Mutating a minibinder against a Brix domain-containing protein

The target is a Brix domain-containing protein from the TACK group.

Target sequence: MTILITTSRRTNQRTRRLAKELSWVIPFSIKINRGHMSLDDLRRLMYVKGFSKLIIITSRRGNPCTINFLYPSLKKFEYFLTLEIVGLKLQVDSKTHTILNEIQLRYIGGDKRIFEKLKTFIGEYLYDPLRKNGIKGYLSIREGEGHTILQFEDMDGEPIYPLLKVVLMRNELWC

Starting binder: DIYSKYTNEQLDILNDVQDELFDAGASKEEIKEKMKEVLKEMGLEDIYEEYVEIFIDDDDEED

Backbone model:
């Protein structure tokens, strides 16, 4: 039940950093550099290494653009959820470095379709006791102005980054 | 199959080294030289050429 996190083939520093920070805050996830692997190469790598779920972050003009949640099938990936990124704050922006080994997903507000799909893809509760230096926290889904906020938090409700402001999209890998 | 020749832990280390060099502004050739060294230390020198082909040559920015 391991999630692979990577980027589109054309990427940049900020998009790679988002992928890395997501791997720190989602238990059972690992970031990999995309290189020039095709989607077929990724499916082969996932099969060999035992990954069952894929997150791809695309970029446009040097910034993260979409976050895509995919399942591998026999011949291709099935797109399950695509979110347009309309706002972003990273741990590097706040000069923090936090790892979560335990998260609880929570719906507080925002687009409930996003919450339900994230719950299905990531799980409502995750705990990896083998992840070193991790703490317990939440992934809270909140309402924003014209978007939904994906906010990680510690047990005291203090923000943990990355924070993502997103809008549900129907067109995968599109920006 | 090359993906079976290294562990997930080794792959994570290799990716982190590459990311740090990229963030520091290292040239592609500087990255290749360092990755060759790291692969040698892991006992994986024989996969260097294929590793470079897969992971290094297309991480350029879209612009």

All structures and changes in binding described here are computed predictions, not measurements.

Q: What happens when the starting binder, our first incumbent, takes arginine in place of Tyr3, glutamate in place of Asp19 and Asp23, and tyrosine in place of Asp59?

A: Predicted binding is essentially unchanged, so the incumbent stays. Tyr3 lies against the target's Met37, Arg44, Leu45 and Val48, while Asp19 forms salt bridges with its Arg16 and Lys31. The variant cannot be placed reliably, leaving its contacts unknown.

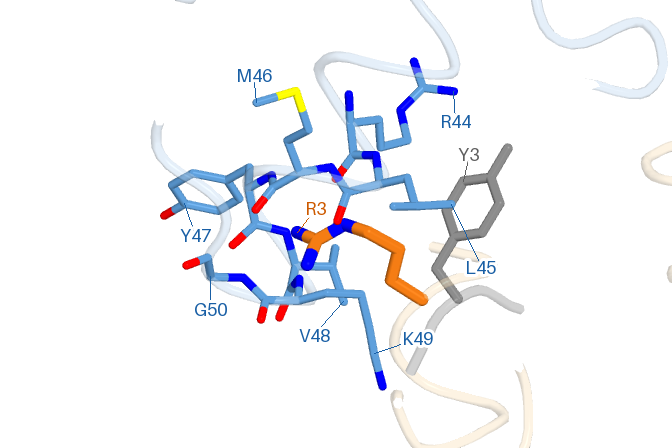
Arginine in place of Tyr3, overlaid on the earlier pose near target Arg44, Leu45 and Val48, with the old side chain gray, the new orange and target residues blue. These views use one predicted model apiece and draw its polar contacts as dashes; the text counts only contacts that most of the models share.

Q: How about aspartate in place of Tyr6, tyrosine in place of Phe22, serine in place of Glu62 and asparagine in place of Asp63?

A: Predicted affinity falls. Tyr6's backbone hydrogen-bonds to target Lys49, Phe22 rests on target Gln13 and Arg16, and the tail residues make little contact. The new pose is uncertain, and no single mutation can be blamed.

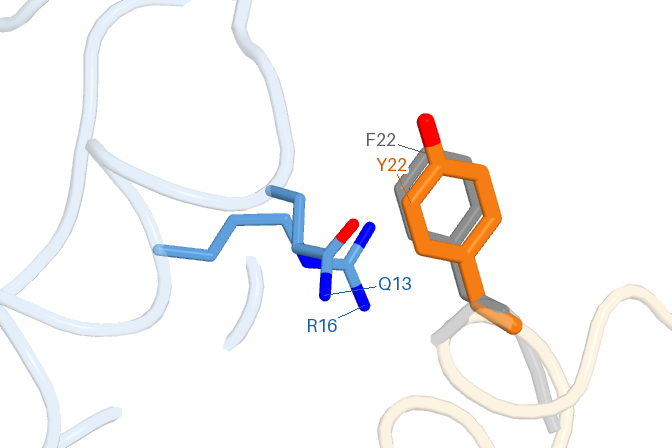
Tyrosine in place of Phe22, overlaid on the earlier pose beside target Gln13 and Arg16.

Q: What does arginine in place of Leu11, in the first helix, do?

A: Predicted binding is weaker, with no dependable pose. Leucine sits against target Ile32, a hydrophobic contact that probably suits a long, charged side chain poorly.

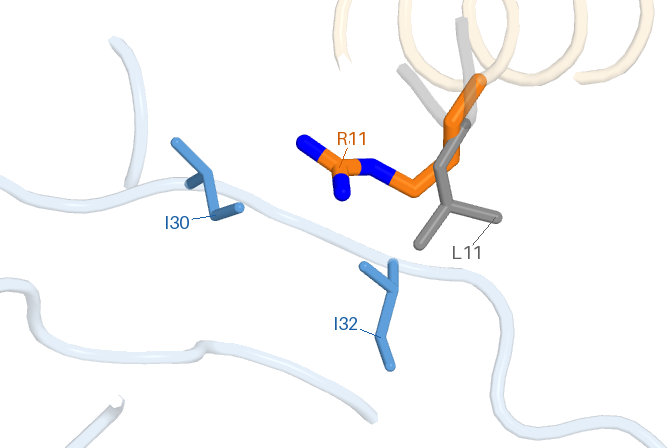
Arginine in place of Leu11, near target Ile30 and Ile32.

Q: And methionine in place of Ile54, in the third helix?

A: Predicted affinity holds steady. Methionine keeps the backbone hydrogen bond with target His36 and the contact with Met37, and also reaches Asp41. Gains and losses elsewhere may cancel out.

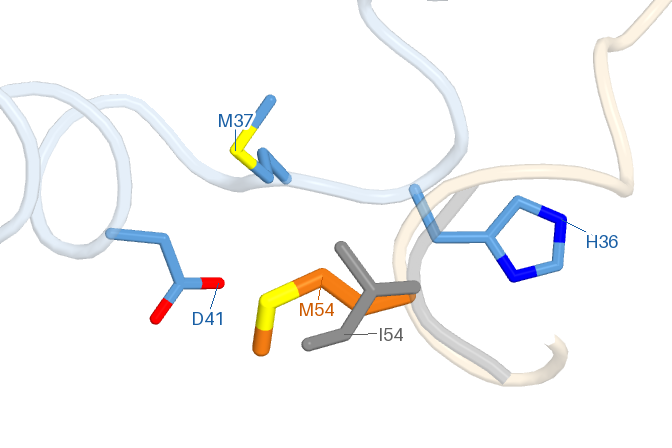
Methionine in place of Ile54, with target His36, Met37 and Asp41.

Q: Does glutamate in place of Asp58, in the tail, matter?

A: Predicted binding barely moves. Aspartate touches target Gly35 and His36; glutamate preserves the charge, but its placement is uncertain.

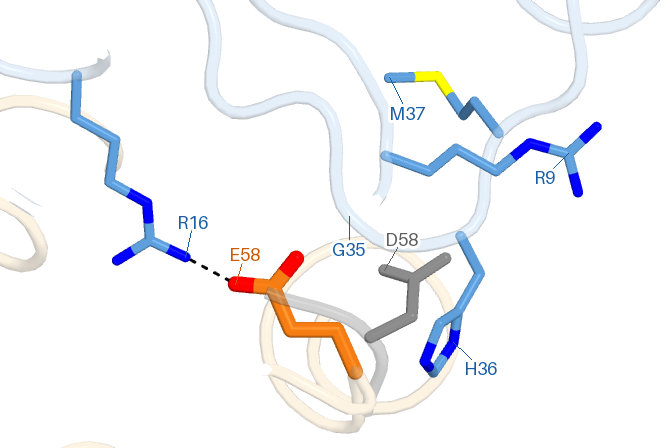
Glutamate in place of Asp58, near target Gly35 and His36.

Q: What about glutamate in place of neighboring Asp59?

A: Predicted affinity stays about level. Asp59 only grazes target Arg9 and Thr11, so little seems at stake, though the variant's pose is unresolved.

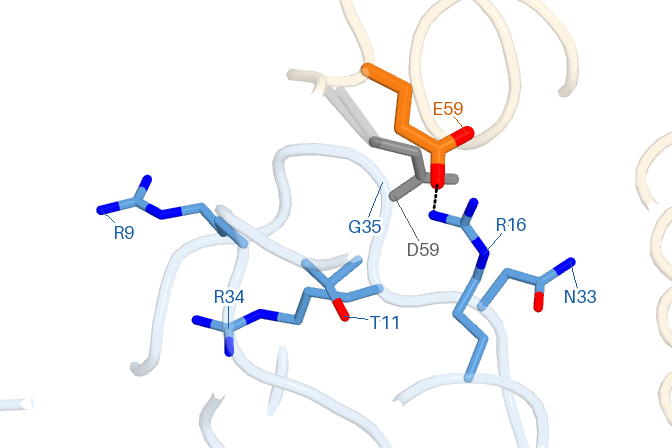
Glutamate in place of Asp59, near target Arg9 and Thr11.

Q: What comes of methionine in place of Tyr6, serine in place of Asn15, tryptophan in place of Phe22 and valine in place of Ile54?

A: Predicted affinity rises sharply, and this becomes the incumbent. Ser15 keeps asparagine's contacts with target Ile32 and Asn33 and adds hydrogen bonding to Asn33, perhaps because a smaller residue fits closer. Met6 and Val54 retain their backbone bonds, and Trp22 lies on target Arg16. This trial cannot apportion the credit.

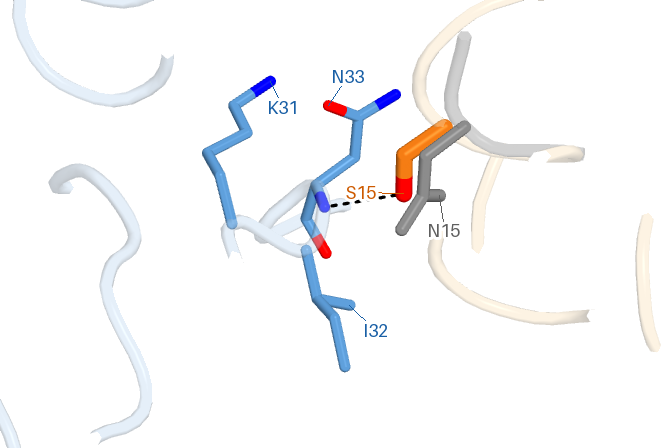
Serine in place of Asn15, with target Lys31, Ile32 and Asn33.

Q: What follows from lysine in place of Ser15?

A: Predicted binding is much weaker, and the pose becomes uncertain. Lysine is probably too long for the spot where serine hydrogen-bonds to target Asn33, and it brings positive charge near target Lys31.

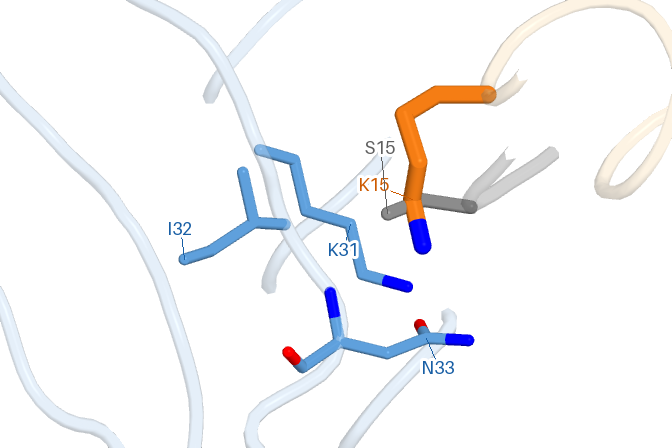
Lysine in place of Ser15, near target Lys31, Ile32 and Asn33.

Q: How does phenylalanine in place of Tyr3, in the opening loop, fare?

A: It makes a better predicted binder and is carried forward. The ring keeps target Met37 and Leu45 and now reaches Val48. This largely hydrophobic patch plausibly prefers a ring without a hydroxyl.

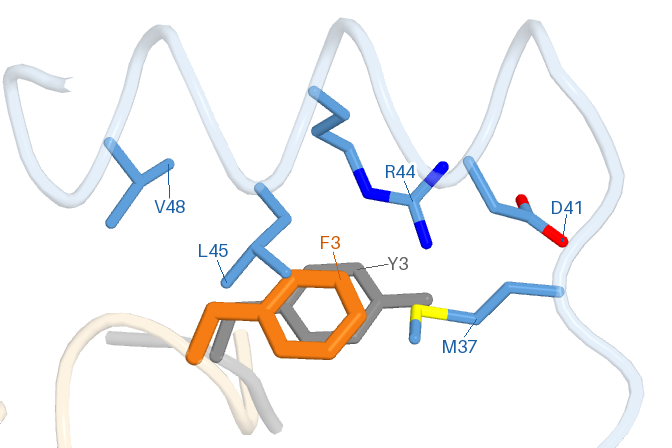
Phenylalanine in place of Tyr3, with target Met37, Leu45 and Val48.

Q: What about phenylalanine in place of Leu11?

A: Predicted affinity falls steeply. Leucine fits against target Ile32 and Lys49, where a rigid ring may be too bulky, though no trustworthy pose confirms this.

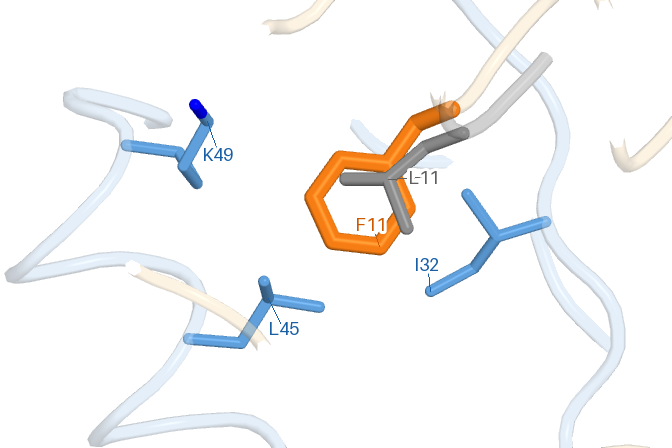
Phenylalanine in place of Leu11, near target Ile32, Leu45 and Lys49.

Q: And phenylalanine in place of Ser15?

A: Predicted binding is greatly reduced, with no clear pose. The ring lacks serine's hydroxyl for bonding to target Asn33 and, like lysine, probably needs too much room.

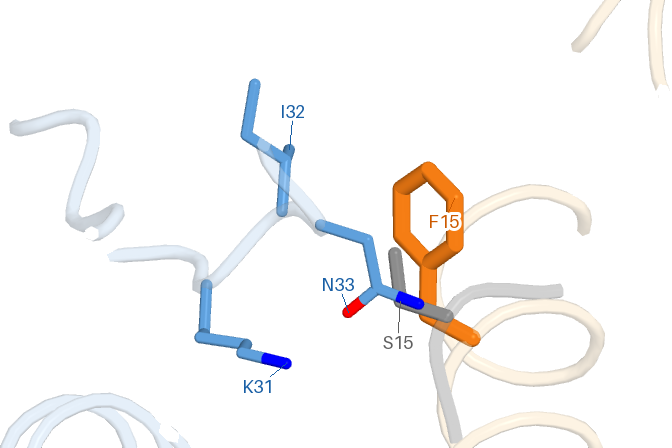
Phenylalanine in place of Ser15, near target Ile32 and Asn33.

Q: What happens with glutamate in place of Leu11?

A: This is a far poorer predicted binder, and its placement is unreliable. Despite target Lys49 nearby, charge seems a bad trade for leucine's hydrophobic fit against Ile32.

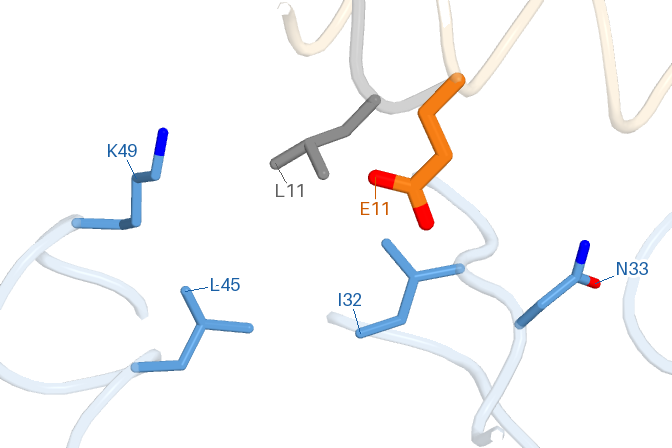
Glutamate in place of Leu11, near target Ile32 and Lys49.

Q: What does restoring tyrosine in place of Met6 do?

A: Predicted affinity decreases, suggesting methionine contributed to the earlier combined gain. Both residues bond to target Lys49 through their backbone, so the contacts do not explain the preference.

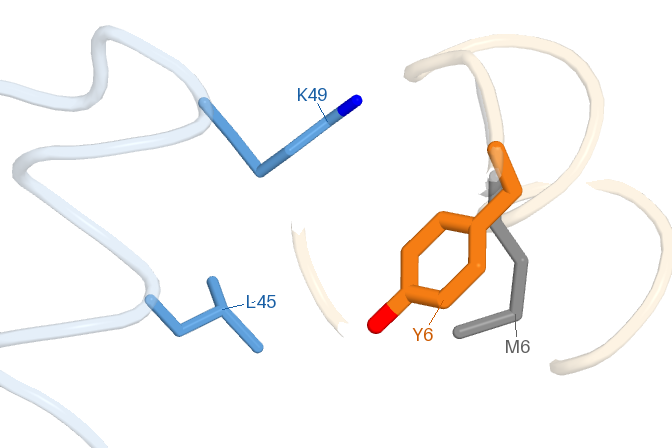
Tyrosine in place of Met6, near target Leu45 and Lys49.

Q: How about valine in place of Asp12, in the first helix?

A: Predicted binding is improved, giving a new incumbent. The salt bridge with target Lys20 goes, but contact with Ile30 remains, and binder Asn8 and Ser15 regain contact with target Ile30 and Ile32 respectively. A hydrophobic partner for Ile30 seems worth more than that bridge, perhaps because binder Asp16 still pairs with Lys20.

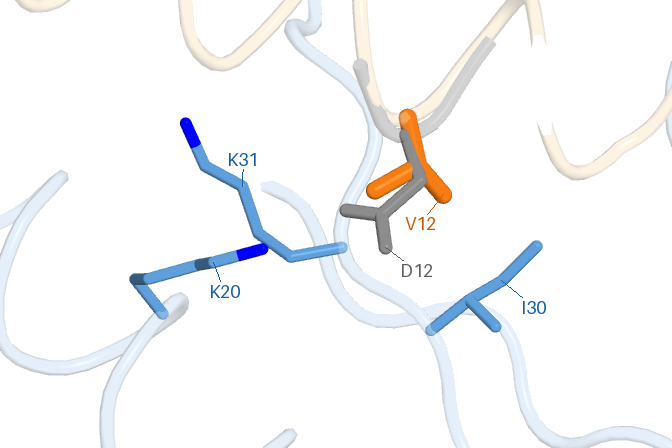
Valine in place of Asp12, with target Lys20, Ile30 and Lys31.

Q: What results from alanine in place of Asp1, isoleucine in place of Asp16, histidine in place of Asp19 and asparagine in place of Asp23?

A: Predicted affinity decreases greatly. These aspartates formed salt bridges with target Arg44, Lys20, Arg16 and Lys31. The binder now docks differently, toward target Trp24, His97, Ile99 and Leu130, suggesting that the acids collectively help hold it in position.

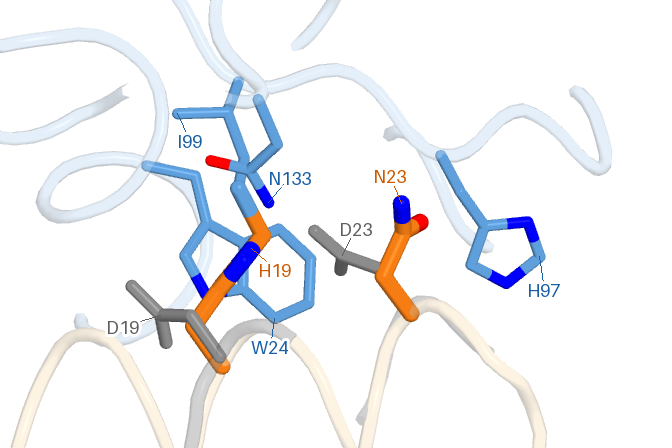
Histidine in place of Asp19 and asparagine in place of Asp23, with the old binder overlaid on the new pose near target Trp24, His97 and Ile99.

Q: What about leucine in place of Phe3, Asp16 and Asp19, with isoleucine in place of Val54?

A: Predicted binding is far weaker. The pose shifts: Leu3 leaves the target's Met37 patch, while Leu16 and Leu19 trade salt bridges for contacts around target Trp24, Ile99, Leu130 and Arg131. Both displaced variants lack Asp16 and Asp19, which implicates that pair without isolating it.

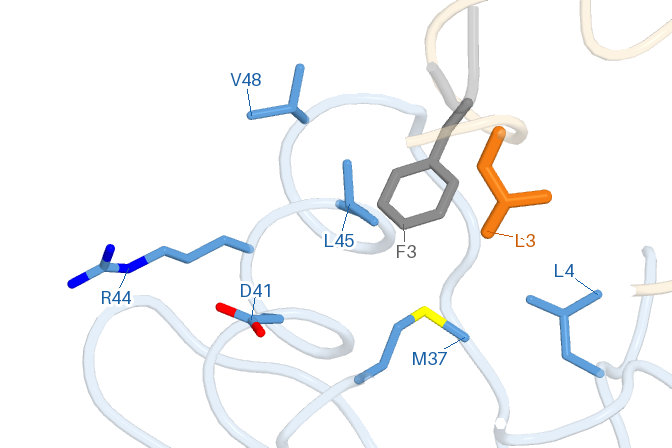
Leucine in place of Phe3, with target Met37, Arg44, Leu45 and Val48.

Q: What does tyrosine in place of Asp58 do?

A: Predicted binding is about the same, so the incumbent stands. Tyrosine lies against target Gly35 and His36 but loses the backbone hydrogen bond to His36, apparently an even exchange.

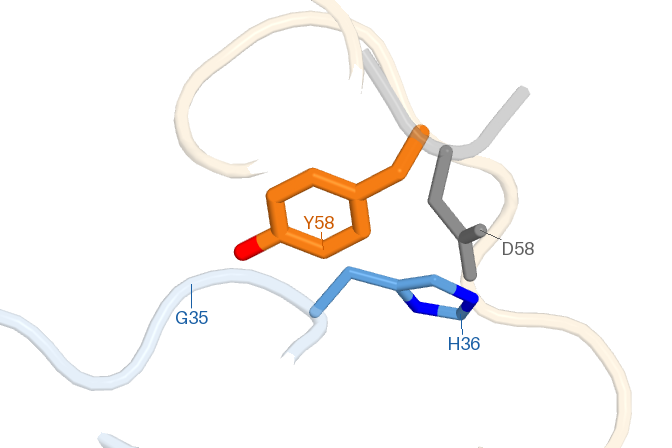
Tyrosine in place of Asp58, with target Gly35 and His36.

Q: And arginine in place of Met6?

A: Predicted affinity falls. The backbone bond to target Lys49 survives, while binder Phe3 loses target Val48 and the tail's contacts shuffle. Nothing here clearly explains why methionine outdoes both arginine and tyrosine.

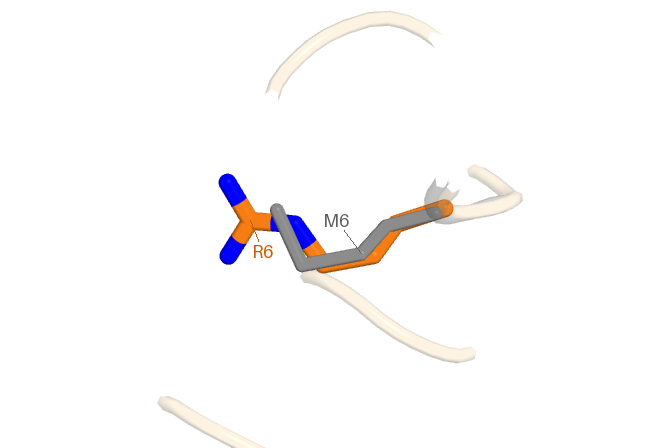
Arginine in place of Met6, with no target residue close enough to draw.

The best design carries Phe3, Met6, Val12, Ser15, Trp22 and Val54. Its predicted binding is far stronger than the starting binder's, and its interface is modelled with confidence.

Final binder: DIFSKMTNEQLVILSDVQDELWDAGASKEEIKEKMKEVLKEMGLEDIYEEYVEVFIDDDDEED

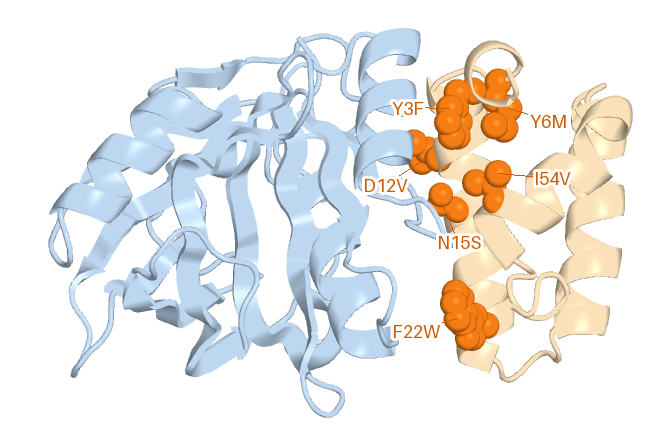
The final complex, with the target pale blue, the binder pale orange and side chains that differ from the start as orange spheres.

For this target, the predictions favor well-fitted hydrophobic side chains: phenylalanine at binder position 3 against target Met37, Leu45 and Val48, leucine at 11 against Ile32, and valine at 12 against Ile30. They favor small, polar serine at 15, hydrogen-bonded to target Asn33, and methionine at 6. They also favor keeping the binder's acids, especially at 16 and 19, opposite target Lys20, Arg16 and Lys31, though these were changed only in groups.

Binder Trp22 on target Arg16 and Val54 by His36 and Met37 contribute contacts, but neither was tested alone, and tail positions 58 and 59 appear tolerant. The predictions argue against charge or an aromatic ring at 11, large side chains at 15, tyrosine or arginine at 6, and stripping the acids from the first helix wholesale.